Mutating a minibinder against a GyrI-like protein

The target is a GyrI-like small molecule binding protein from Bacillales.

Target sequence: MYAEGEQVKIYAELEYVGDQDEITIYHAASPFYFPMTEKTRNIEIPFPMEEPLLQTTLKNGEPLKEEYKRAGGYGSQDEKEYVEFMKKFLNEEFLPGYYVMNGYADFFVETENEGEKVKEDYRIKAQIDFIVSGIE

Starting binder sequence: MEELREELLRRMEEVFRELKREFPDADRMIGFIFYAYSPNGGAEVFRGRAFAIPVRVDGEVTLLSFEFRRGESVDEFFERVRREVAEFRRRFRR

All structures and outcomes here are computed, so each verdict reflects a predicted interface and not a measured affinity.

1. Q: How does Y35->W + P39->Y compare with the starting design, the first incumbent? Binder Y35, on strand 1, lies against target Y11 and E13 and hydrogen-bonds to E13 and K65. The binder's loop residue P39 rests on target Q7 and K9.
A: The candidate is a poorer predicted binder. Tryptophan keeps the packing and the backbone bond to target Y11 but loses both side-chain hydrogen bonds, while the new tyrosine only grazes target E6 and Q7. The lost bonds may matter, though either mutation could be responsible.

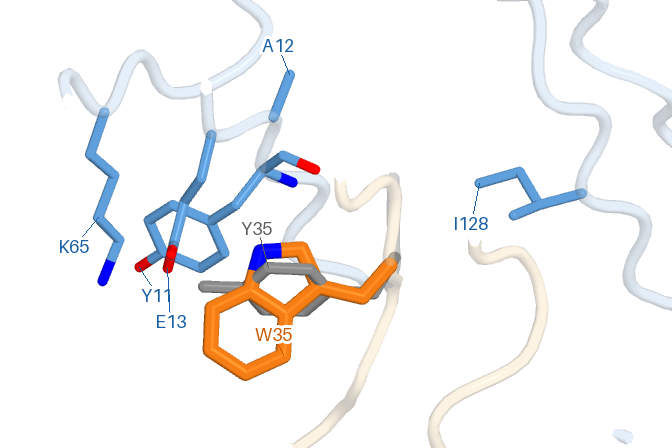
Y35->W near target Y11, E13 and K65, with the old side chain gray, the new one orange and target residues blue. In every panel, a dashed line is a polar contact in that particular model; the description keeps to bonds found in a majority of the models.

2. Q: What does M29->Y do? Binder M29, on strand 1, meets target V17 through both packing and a backbone hydrogen bond.
A: It makes a poorer predicted binder. Tyrosine keeps both interactions, so the local contacts do not explain the result. Perhaps flexible methionine fits against valine more easily than a rigid ring does.

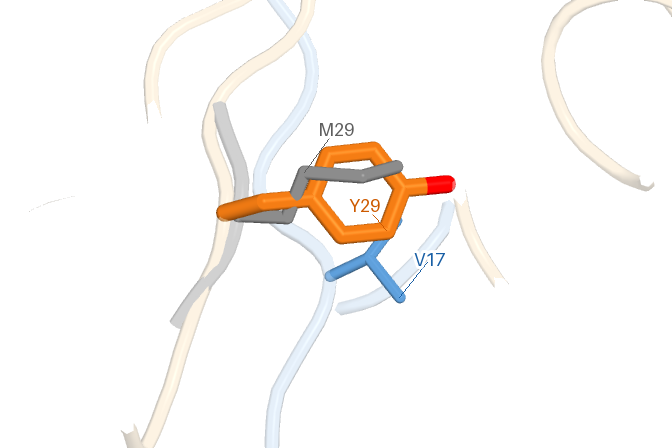
M29->Y beside target V17.

3. Q: What about R28->E + M29->V? On binder strand 1, R28 leans on target Y16 and forms a salt bridge with target E120, while M29 covers target V17.
A: This is a poorer predicted binder than the incumbent. The pose shifts, with glutamate just brushing target D19 and Q20 and valine's backbone bonding to target D19. Reversing a charge near acidic target residues plausibly upsets the strand pairing, but valine may contribute.

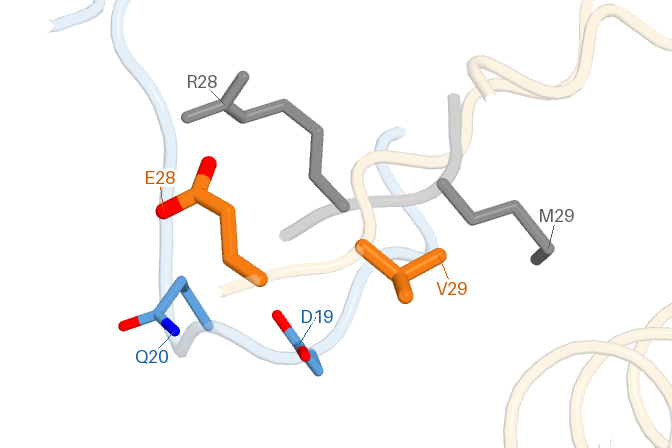
R28->E + M29->V near target D19 and Q20, with the old binder laid onto the new pose.

4. Q: How does F32->N fare? Binder F32 reaches from strand 1 into a largely nonpolar pocket that includes target A12, L14, F32, A105, I124 and A126.
A: Predicted binding is about the same, and the incumbent stays. Asparagine packs against only target L14 and I124, while binder F34 picks up target Y104. The ring's extensive contacts seem to be worth less than they look.

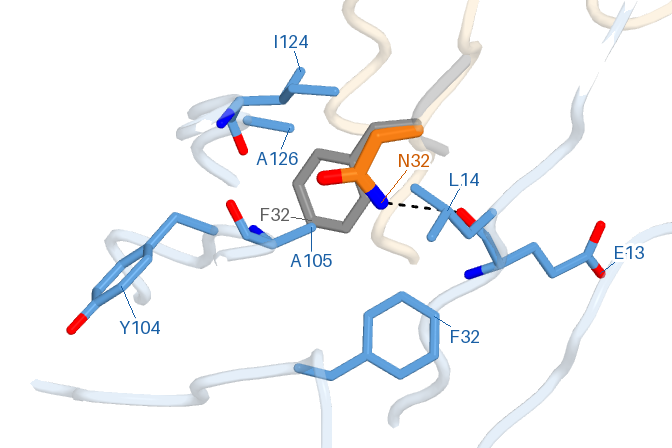
F32->N among target L14, F32, A105 and I124.

5. Q: What follows from I30->K + Y35->F, both on strand 1? Binder I30 sits among target L14, Y16, F107, Y122 and I124, and binder Y35 hydrogen-bonds to target E13 and K65.
A: A poorer predicted binder results. The pose moves, placing lysine against target I23, V109, T111 and E120, and phenylalanine's backbone pairs with target E13 instead of Y11. A charge probably suits the hydrophobic site badly, although the tyrosine hydroxyl disappears at the same time.

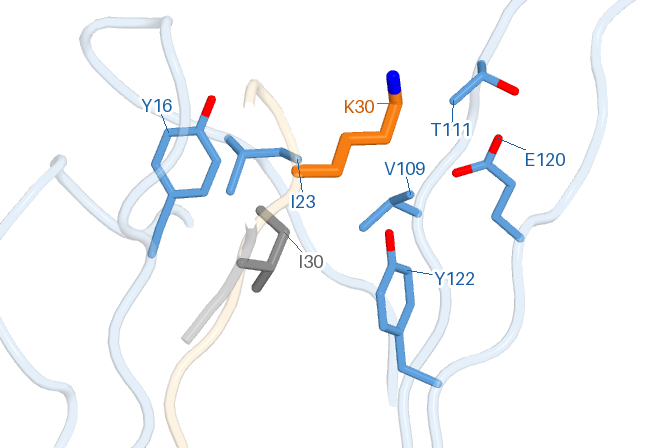
I30->K near target I23, V109, T111 and E120, with the old binder laid onto the new pose.

6. Q: How does I33->L + A43->L compare? Binder I33, on strand 1, makes a backbone hydrogen bond with target E13. Binder A43, in a loop, has no lasting contact with the target.
A: The candidate is a far better predicted binder and becomes the incumbent. Binder L33 keeps the backbone bond and adds packing against target E13, while binder L43 lightly touches target Y2 and E6. Leucine branches farther from the backbone than isoleucine and may lie better along the glutamate. Still, these small changes hardly explain so large a gain, and neither mutation can take sole credit.

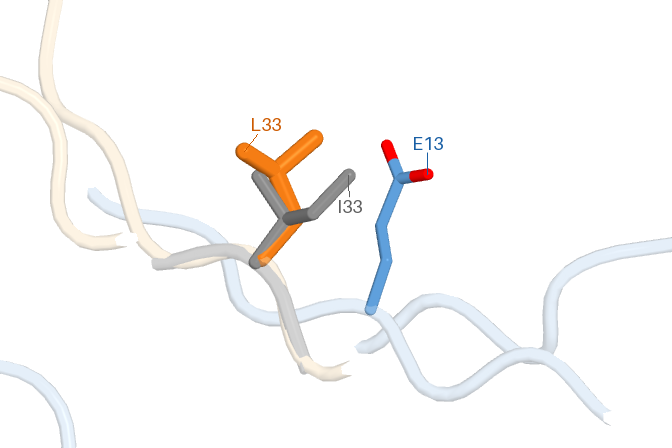
I33->L beside target E13.

7. Q: With both leucines carried forward, what does R28->I + V61->N do? Binder R28 contacts target Y16 and pairs with target E120, which binder V61 on strand 4 only skims.
A: The pair gives a poorer predicted binder. Isoleucine stays on target Y16 without the salt bridge, and asparagine makes no stable contact. Binder R56 now bridges to target E120, so the cost could lie as much in putting asparagine, a weak strand former, into strand 4.

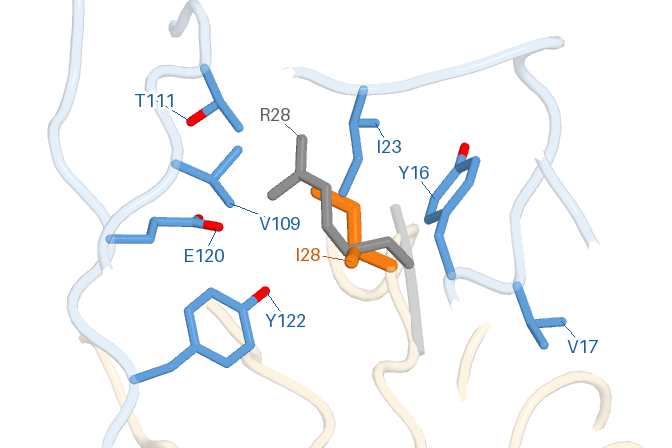
R28->I near target Y16, E120 and Y122.

8. Q: What happens with V45->S + P54->H? Binder V45, on strand 2, grazes target M1, D129 and F130. Binder P54, on strand 3, rests against target E120 and Y122.
A: The result is a poorer predicted binder. Serine holds no consistent contact, and histidine only just reaches target Y122. Both sites give up compact nonpolar side chains, so reduced packing at either is a plausible cause.

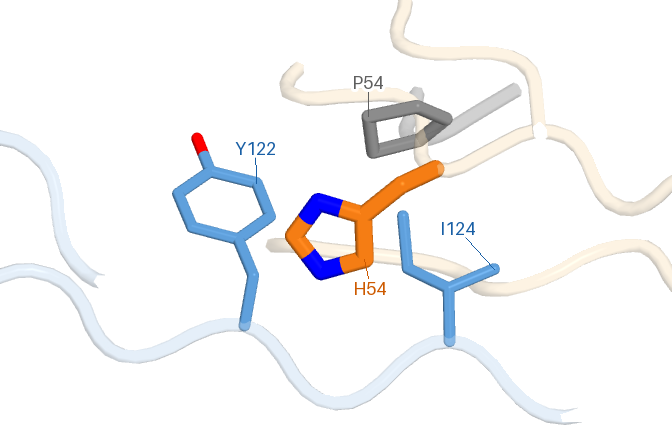
P54->H near target Y122 and I124, with the old binder laid onto the new pose.

9. Q: What is the effect of A36->V? Binder A36, on strand 1, makes glancing contact with target Y2, V8, K9, I10 and I128.
A: It yields a far poorer predicted binder. Valine packs against target Y2 and I128, but binder S38 loses contacts with target E6 and Q7, and binder P39 comes off target K9. The extra bulk probably displaces the adjoining loop.

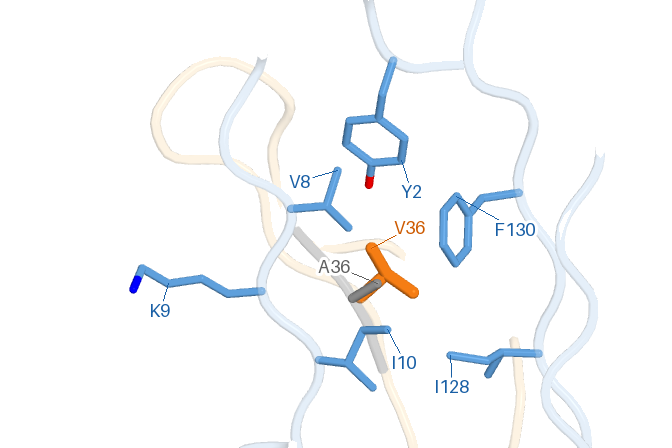
A36->V among target Y2, V8, I10 and I128.

10. Q: How does E13->D + P39->R turn out? The binder's E13, on helix 1, lies against target V17, and its P39 against target K9.
A: This candidate is a far poorer predicted binder. Aspartate scarcely reaches target V17, arginine only brushes target Q7 and K9, and binder S38 loses its hydrogen bond to the target Q7 backbone. Proline may hold the loop in shape, though the shorter, less helix-friendly aspartate could share the blame.

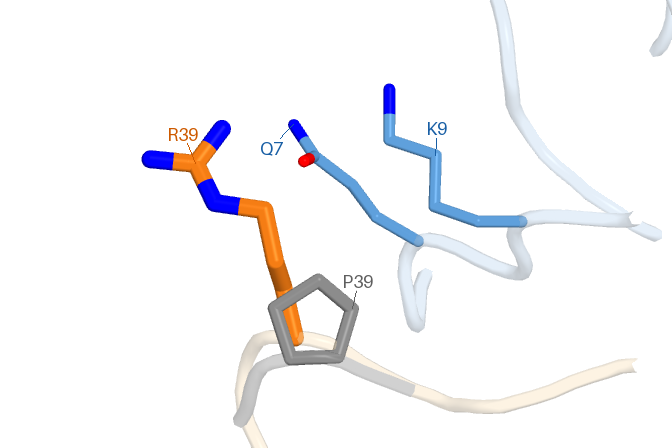
P39->R beside target Q7 and K9.

11. Q: What does F32->L bring? Binder F32 still occupies the pocket around target A12, L14, F32, G103, A105 and I124.
A: It makes a better predicted binder and joins the incumbent. Leucine gives up target A12 and G103 but keeps the rest of the pocket. Binder F34 rearranges its contacts, and binder L43 settles onto target V8 and F130. Leucine may fit more comfortably than phenylalanine while supplying nonpolar surface that asparagine lacks.

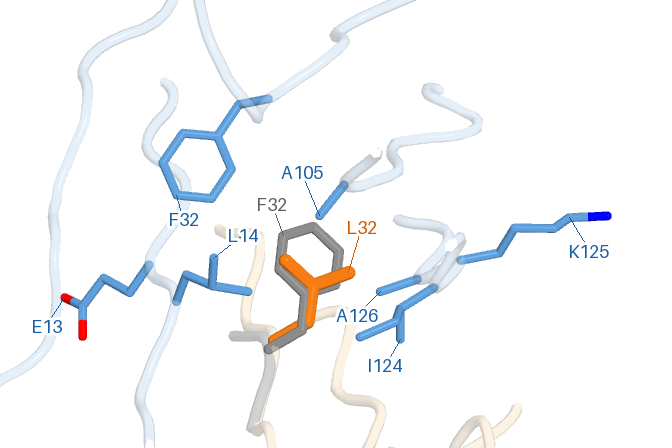
F32->L among target L14, F32, A105, I124 and A126.

12. Q: Where does G31->K + L43->Y stand? Binder G31, on strand 1, bonds to the backbone of target E15, and binder L43 lies on target V8 and F130.
A: It is about level in predicted binding and is not kept. Lysine retains the backbone bond and adds packing with target E15 and V17, while tyrosine merely grazes target E6. Binder R5, F16 and M29 lose contacts with target E13, G18 and V17, respectively, so gains and losses may cancel.

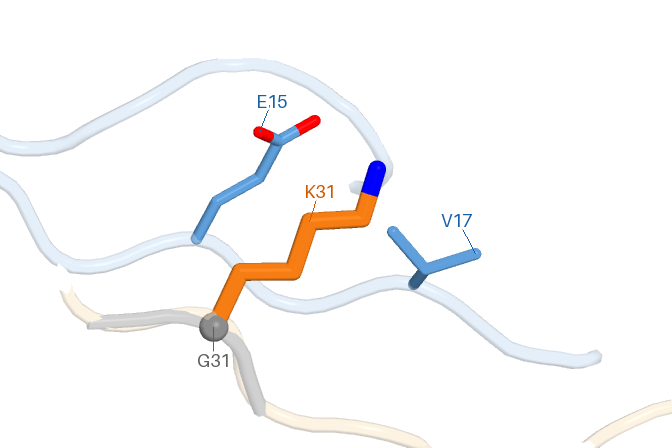
G31->K beside target E15 and V17.

13. Q: What comes of Y35->F + A52->K? Binder Y35 packs with target Y11 and E13 and hydrogen-bonds to E13 and K65. Binder A52, on strand 3, touches target I124.
A: The design becomes a poorer predicted binder. Phenylalanine holds only target Y11, while lysine still meets target I124. The missing hydroxyl is a likely cost, but so is a charge beside a hydrophobic residue.

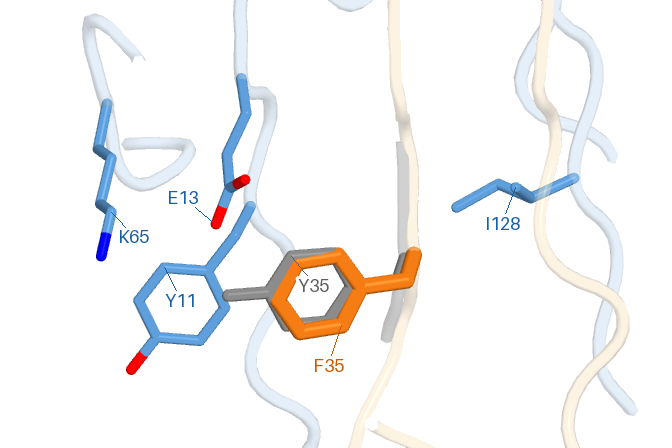
Y35->F near target Y11, E13 and K65.

14. Q: How does M29->E compare? Binder M29 still covers target V17 and bonds to its backbone.
A: A far poorer predicted binder emerges. Glutamate keeps the backbone bond but loses the packing. A carboxylate is probably a poor cover for valine, especially with acidic target E15 and D19 nearby.

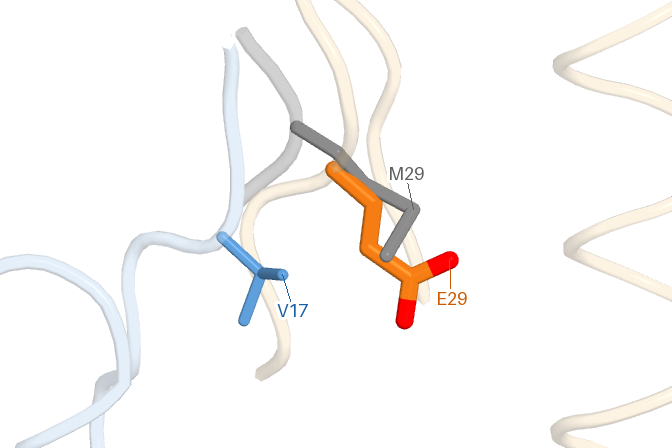
M29->E beside target V17.

15. Q: What does L43->I do to the binder loop, where leucine contacts target V8 and F130?
A: Predicted binding is essentially unchanged, and leucine stays. Isoleucine has no persistent contact with the target, which suggests that packing from this position is dispensable.

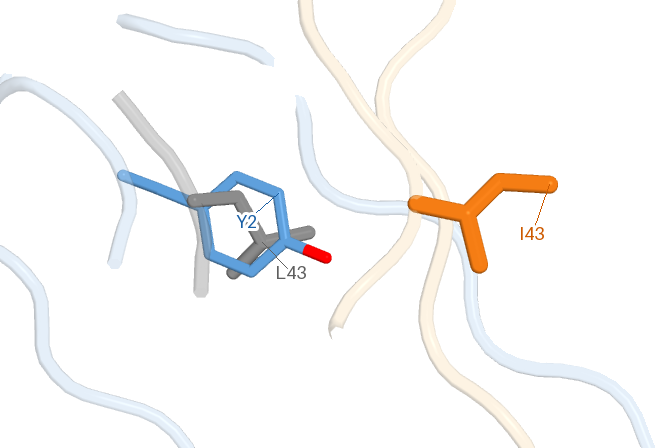
L43->I near target Y2, with the old binder laid onto the new pose.

16. Q: How does R28->V + F34->I fare? Binder R28 engages target Y16 and E120. Binder F34, also on strand 1, sits among target A12, F34, M101, G103 and Y104.
A: The two designs roughly tie in predicted binding, so the incumbent remains. Valine keeps target Y16 but loses the salt bridge, and isoleucine contacts target A12, G103, A126 and I128. Neither the bridge nor the ring appears essential, though one mutation could be offsetting the other.

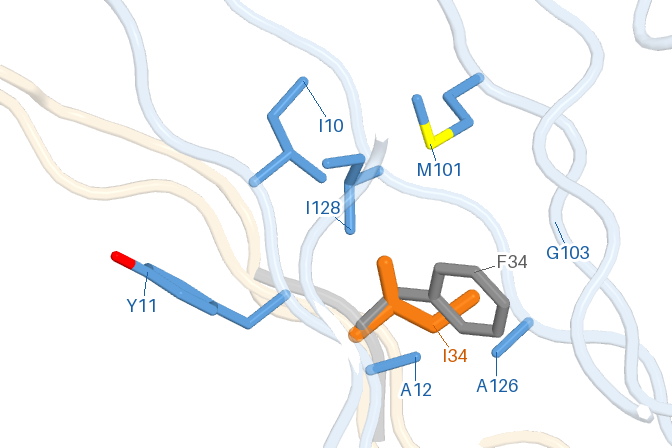
F34->I among target A12, G103, A126 and I128.

17. Q: What about R28->K + R47->H? Binder R28 rests on target Y16 and pairs with target E120, while the binder's loop residue R47 skims target Q127 and I128.
A: This is a better predicted binder and takes over as incumbent. Both new residues keep their predecessors' contacts. Binder F34 and V45 gain packing against target I128, while binder Y37 leaves target Y11 and binder R56 loses its bridge to target E120. A closer fit around target I128 may help, but the contacts offer no clear explanation and single out neither mutation.

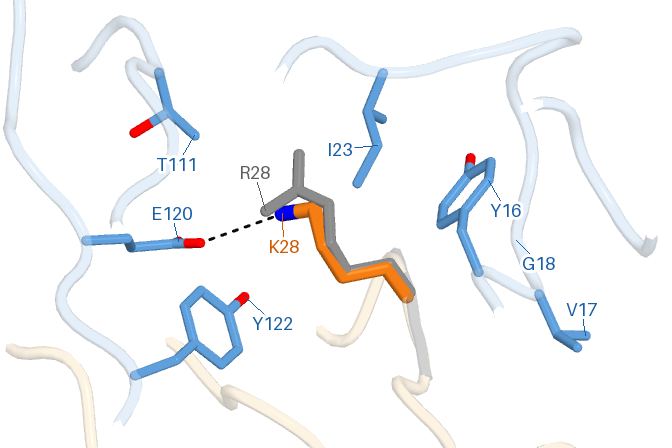
R28->K near target Y16, E120 and Y122.

The best design overall carries R28->K + F32->L + I33->L + A43->L + R47->H. It is a far better predicted binder than the start, and its interface is modelled with confidence.

Final binder sequence: MEELREELLRRMEEVFRELKREFPDADKMIGLLFYAYSPNGGLEVFHGRAFAIPVRVDGEVTLLSFEFRRGESVDEFFERVRREVAEFRRRFRR

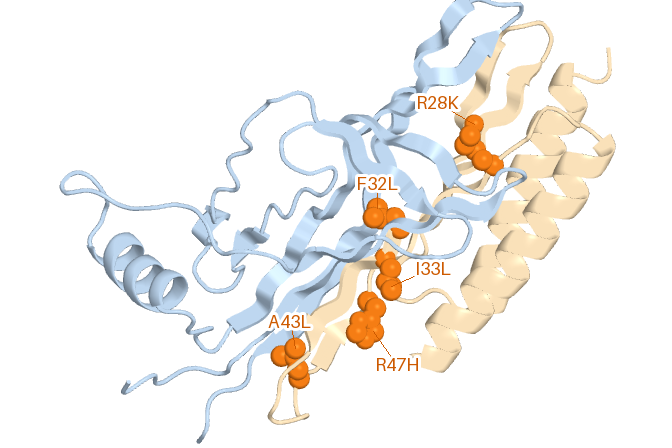
The final complex, with the target pale blue, the binder pale orange and side chains that differ from the start as orange spheres.

What does this target want from a binder? The predictions favor one that pairs with its strands, backbone to backbone. Binder positions 29, 31, 33, 35 and 37 bond to target V17, E15, E13, Y11 and K9, respectively, while binder E44 and F46 pair with target I131 and D129. Around this core, binder R5, K20, K28 and R70 offer positive charges to target E13, D19, E120 and D129.

Binder positions 30, 32 and 34 fill the target's nonpolar surface, and the favored design has isoleucine, leucine and phenylalanine there. Fit seems to count for more than size, since leucine outdoes phenylalanine at 32. Single mutations also support flexible, nonpolar methionine at binder position 29 and small alanine at 36. Paired mutations give less certain support to binder K28, L33, Y35 with its hydroxyl, P39, V45, H47 and P54. Binder position 43 appears tolerant.

On the binder, the predictions argue most clearly against glutamate or tyrosine at 29 and the added bulk of valine at 36. More tentatively, they disfavor an acid at 28, lysine at 30 or 52, and replacing Y35 or either of those prolines.